Q: The target is protein CrdC from Archangium gephyra.

Target sequence: MATGSRSITGMLLCRAGHQRVAFSAHEVATIESPGTFGGLAGSACQAFGAATGAERILVAASGEAVGVDALEIDSEPHTVLPAPTVLERVAGGSLRGFVQLRGGLWPLMSLVEFGRFLAPGAREAA

Starting binder sequence: LIAKVHVKRADGTEFDKESDEIFELFMFIQDREDEAAAKGEGVNVYMDQPAPDTLPVTLSIYELN

A: All structures and binding effects here are computational predictions, with no experimental measurements behind them.

Q: Do the binder substitutions F23Q and E63V sacrifice predicted binding strength?

A: Yes, predicted strength drops. Helical F23 originally nestles among the target's A47, F48, F114, F117 and L118, while E63, on a strand, touches target V86. The variant cannot be placed reliably. Polar glutamine probably suits that greasy patch poorly, though the substitutions act together.

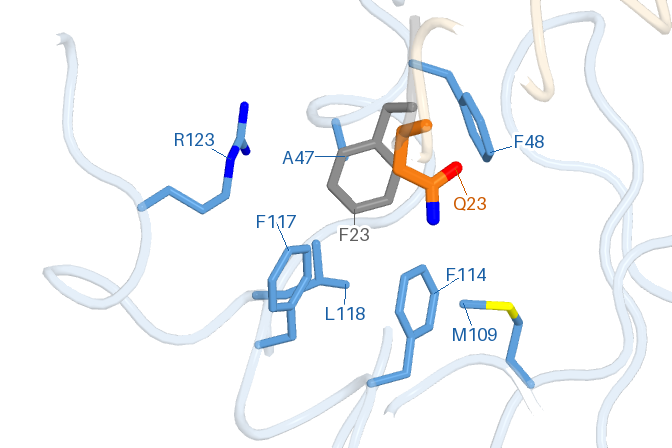
F23Q overlaid on the earlier pose near target F48, F114 and F117, with the old side chain gray, the new orange and target residues blue. Each close-up shows one of several predicted models, with close polar atoms joined by dashes; the text follows the consensus of the predictions, so the two can differ.

Q: Consider A3Y, Q30A, M47L and E63F. Do they raise, lower or preserve predicted binding?

A: They lower it sharply in the model, leaving no dependable pose. Alanine cannot reproduce Q30's side-chain hydrogen bond to the target's R20 backbone. Two bulky rings replace residues beside target V86, and M47 had met target P84, F98 and L105. Any of these changes could matter.

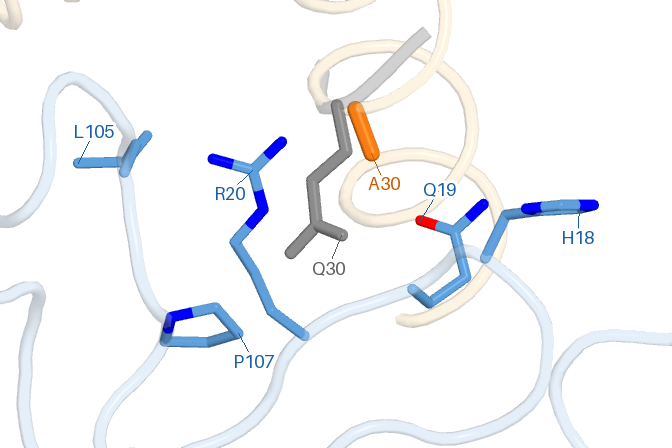
Q30A beside target Q19 and R20.

Q: Is predicted binding lost with L1P, E21V, L25G and L55M?

A: Yes, predicted binding declines. Position 1 gives up the target's V86, R89 and V90, and position 21 its salt bridge to target R123. The binder shifts, and residue 55 moves from target Q100 to V86. Glycine may also destabilize the helix, but no single cause stands out.

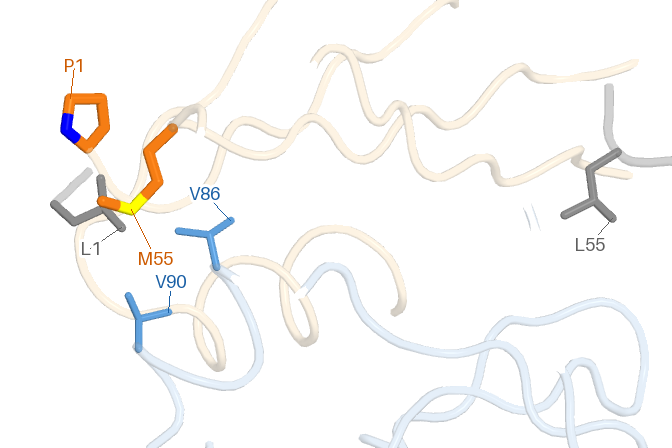
L55M and L1P near target V86 and V90, with the old binder overlaid on the new pose.

Q: Does the L59I variant retain less predicted affinity than the working design?

A: No, it is expected to retain about the same, so L59 stays. This strand residue only grazes target L105, and isoleucine makes no lasting contact, so little seems to be at stake.

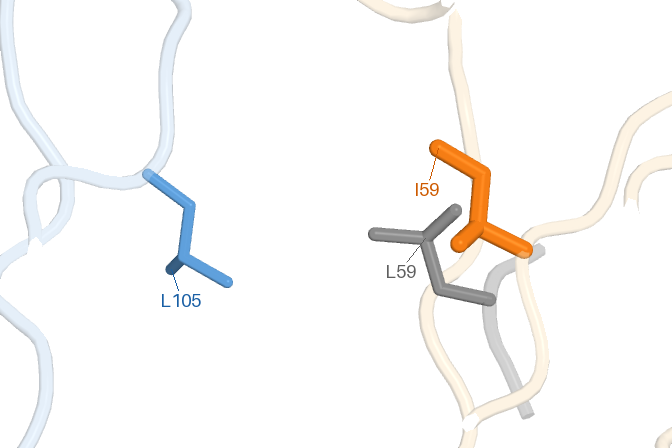
L59I near target L105.

Q: Tell me whether M27S affects how the binder binds the target.

A: It seems to: predicted binding improves, and this becomes the working design. On the helix, methionine touches target Q19 and F48, while serine keeps only Q19. A smaller side chain may let the helix settle differently, but the shifted pose sheds other contacts too, so the contacts don't explain the gain.

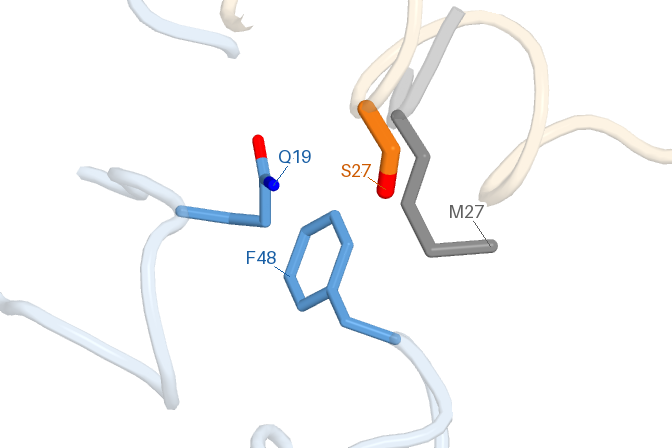
M27S beside target Q19 and F48.

Q: Could V45G boost the binder's predicted affinity?

A: No, it likely reduces binding. Valine rests against target L105, whereas glycine only skims Q100 and L105, and the pose moves. Losing both a nonpolar contact and a good strand-forming residue is a plausible cause.

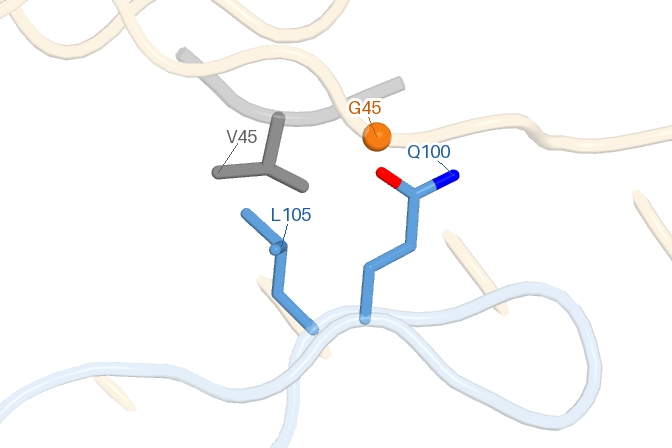
V45G near target Q100 and L105, with the old binder overlaid on the new pose.

Q: Do F23Y and D53G sacrifice predicted binding strength?

A: Yes, the predicted loss is large, and the binder's placement becomes uncertain. Tyrosine would bring a hydroxyl into the hydrophobic patch around F23, while glycine removes loop residue D53's salt bridge to target R89. Either could be costly.

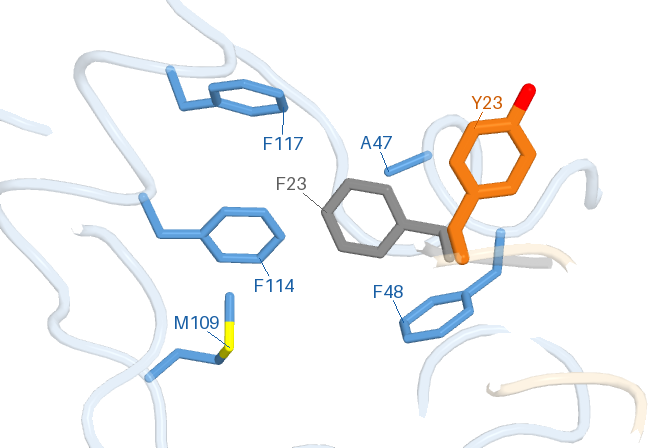
F23Y overlaid on the earlier pose among target F48, M109, F114 and F117.

Q: Consider E21K, I22L, F26L and D31N. Do they raise, lower or preserve predicted binding?

A: They raise it in the model, and all four are carried forward. As the pose shifts, helix position 22 trades target L87 for V90, A91 and F117. L26 keeps target F48, F98 and P107 but drops L95. N31 preserves the hydrogen bond to target Q19, and position 21 has no stable contact before or after. The leucines may fit this nonpolar surface better, though neither is isolated.

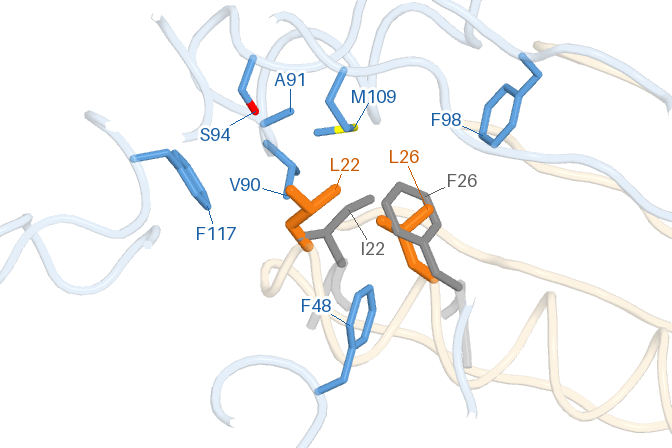
F26L and I22L near target F48, V90, A91, F98 and F117.

Q: Is predicted binding lost with L1Q and E33A?

A: No, the model shows a gain, and both join the working design. Q1 keeps target R89 but leaves V86. Helix position 33 surrenders a salt bridge to target R20 and a hydrogen bond to the L105 backbone. Meanwhile, binder I29 gains contact with target F98 and L105, and Q30 hydrogen-bonds to target Q19, which may more than compensate.

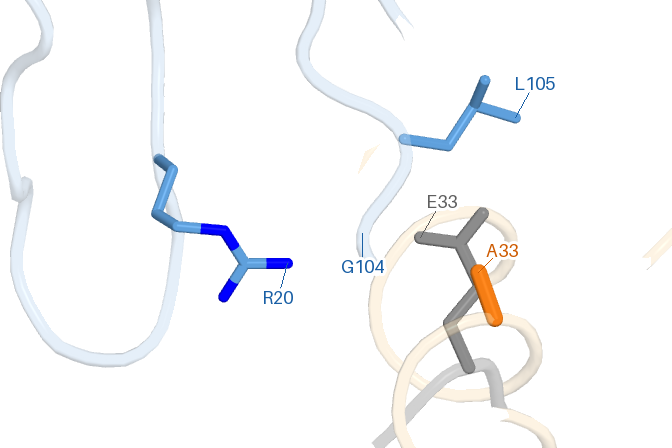
E33A beside target R20, G104 and L105.

Q: Does the I29L variant retain less predicted affinity than the working design?

A: Yes, it is expected to retain far less. Both isomers touch target F98 and L105, but neighboring Q30 loses its hydrogen bond to target Q19 and its contact with P107. Leucine's different branching may nudge the helix, although these changes hardly account for so large a drop.

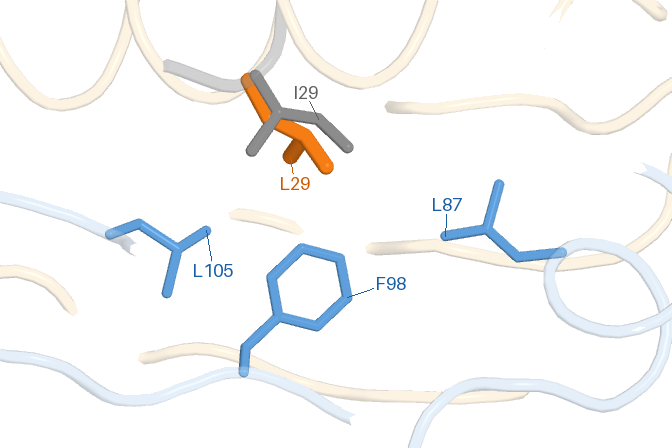
I29L near target L87, F98 and L105.

Q: Tell me whether L26F and I61T affect how the binder binds the target.

A: They seem to: predicted binding weakens greatly, with no trustworthy pose. L26 had lain against target F48, F98 and P107, and strand residue I61 against P84 and L87. Earlier designs accommodate F26, which casts suspicion on the smaller, polar threonine, but the ring may no longer fit this version.

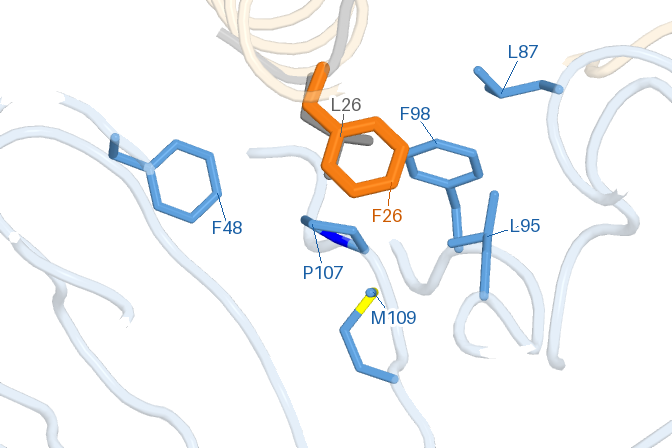
L26F among target F48, F98 and P107.

Q: Could A37S and I61A boost predicted affinity?

A: No, they likely reduce it a great deal. Serine on the helix adds a hydrogen bond to the target's G103 backbone, but A61 loses target L87 and scarcely reaches P84. Binder Q30 and D48 also lose hydrogen bonds. The missing hydrophobic bulk at 61 is a reasonable, unconfirmed explanation.

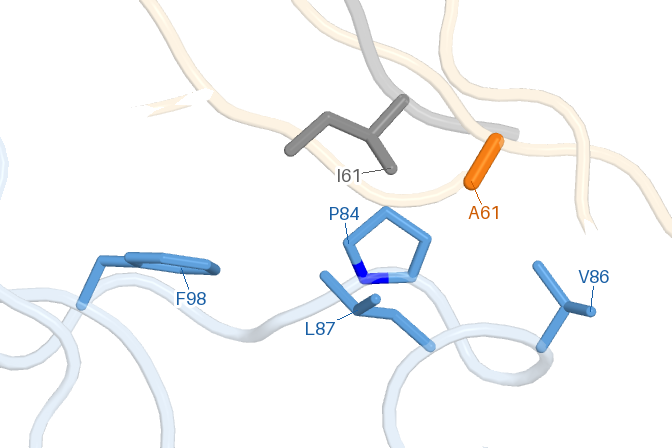
I61A near target P84 and L87.

Q: Does L22R sacrifice predicted binding strength?

A: Yes, the predicted cost is heavy. Arginine hydrogen-bonds to the target's V86 backbone and touches L87 and V90, but abandons A91 and F117. One hydrogen bond apparently cannot repay putting a charge in this nonpolar site.

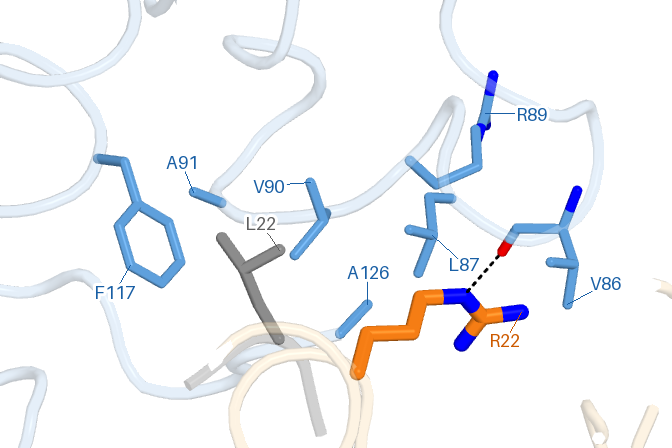
L22R near target V86, L87, V90, A91 and F117.

Q: Consider L22R with I61V. Does the pair raise, lower or preserve predicted binding?

A: It lowers it steeply in the model, and no convincing pose emerges. Valine offers less bulk toward target P84 and L87, but L22R is damaging alone, so valine's own effect is unclear.

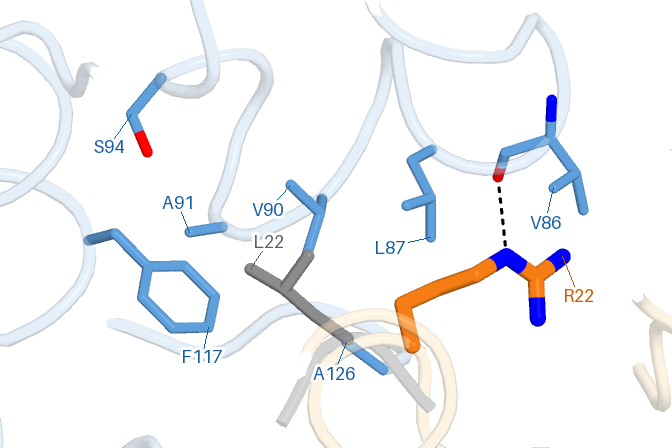
L22R beside target V90, A91 and F117.

Q: Is predicted binding lost with F23L?

A: Yes, predicted binding declines. Leucine still meets target A47, F48, F114 and F117 but no longer reaches L118. Hydrophobicity alone seems insufficient, and the broad ring probably fills this patch better.

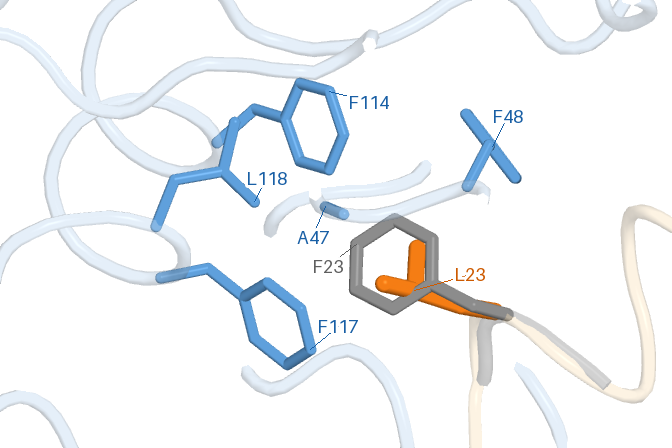
F23L among target A47, F48, F114, F117 and L118.

Q: Does the variant with I29V, Q30N, I61L and Y62W retain less predicted affinity than the working design?

A: Yes, it is expected to retain much less, and its position is unresolved. The substitutions shorten I29, which meets target F98 and L105, and Q30, which hydrogen-bonds to target Q19 and R20. They also reshape I61 and enlarge Y62, which only brushes target V86. Their effects cannot be separated.

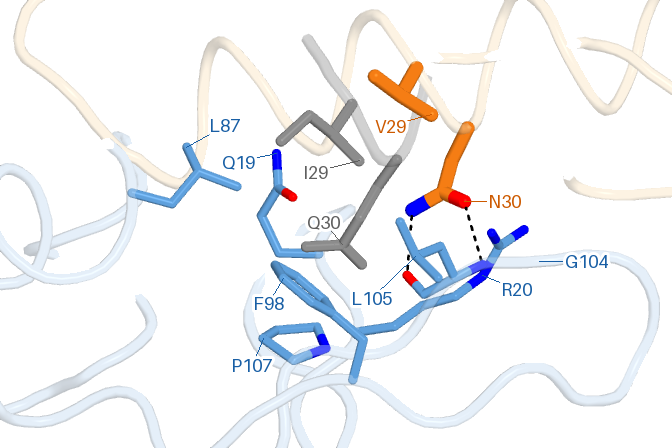
Q30N and I29V near target Q19, R20, F98 and L105.

Q: Which design comes out best overall?

A: The one carrying L1Q, E21K, I22L, F26L, M27S, D31N and E33A. It is predicted to bind far better than the starting binder, with a confidently modelled interface.

Final sequence: QIAKVHVKRADGTEFDKESDKLFELLSFIQNRADEAAAKGEGVNVYMDQPAPDTLPVTLSIYELN

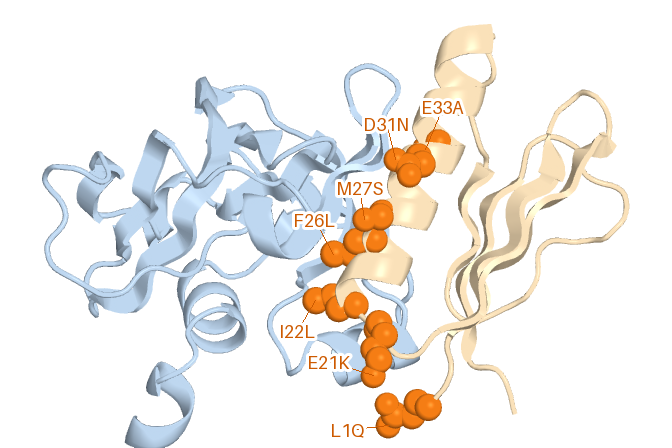
The final complex, with the target pale blue, the binder pale orange and side chains that differ from the start as orange spheres.

Q: What does this target want from a binder?

A: The predictions favor a helix with closely fitted hydrophobic side chains: phenylalanine at 23 against target F48, F114, F117 and L118, leucine at 22 against V90, A91 and F117, and isoleucine at 29 against F98 and L105. Valine at 45 and small serine at 27 are also preferred.

With less certainty, since these positions change only alongside others, they favor leucine at 26, isoleucine at 61 against target P84 and L87, and glutamine at 30 to hydrogen-bond with target Q19 and R20.

They argue against arginine at 22, glycine at 45, leucine at 23 or 29, and probably polar groups at 23 or smaller residues at 61. Here, nonpolar fit appears to matter more than an extra hydrogen bond.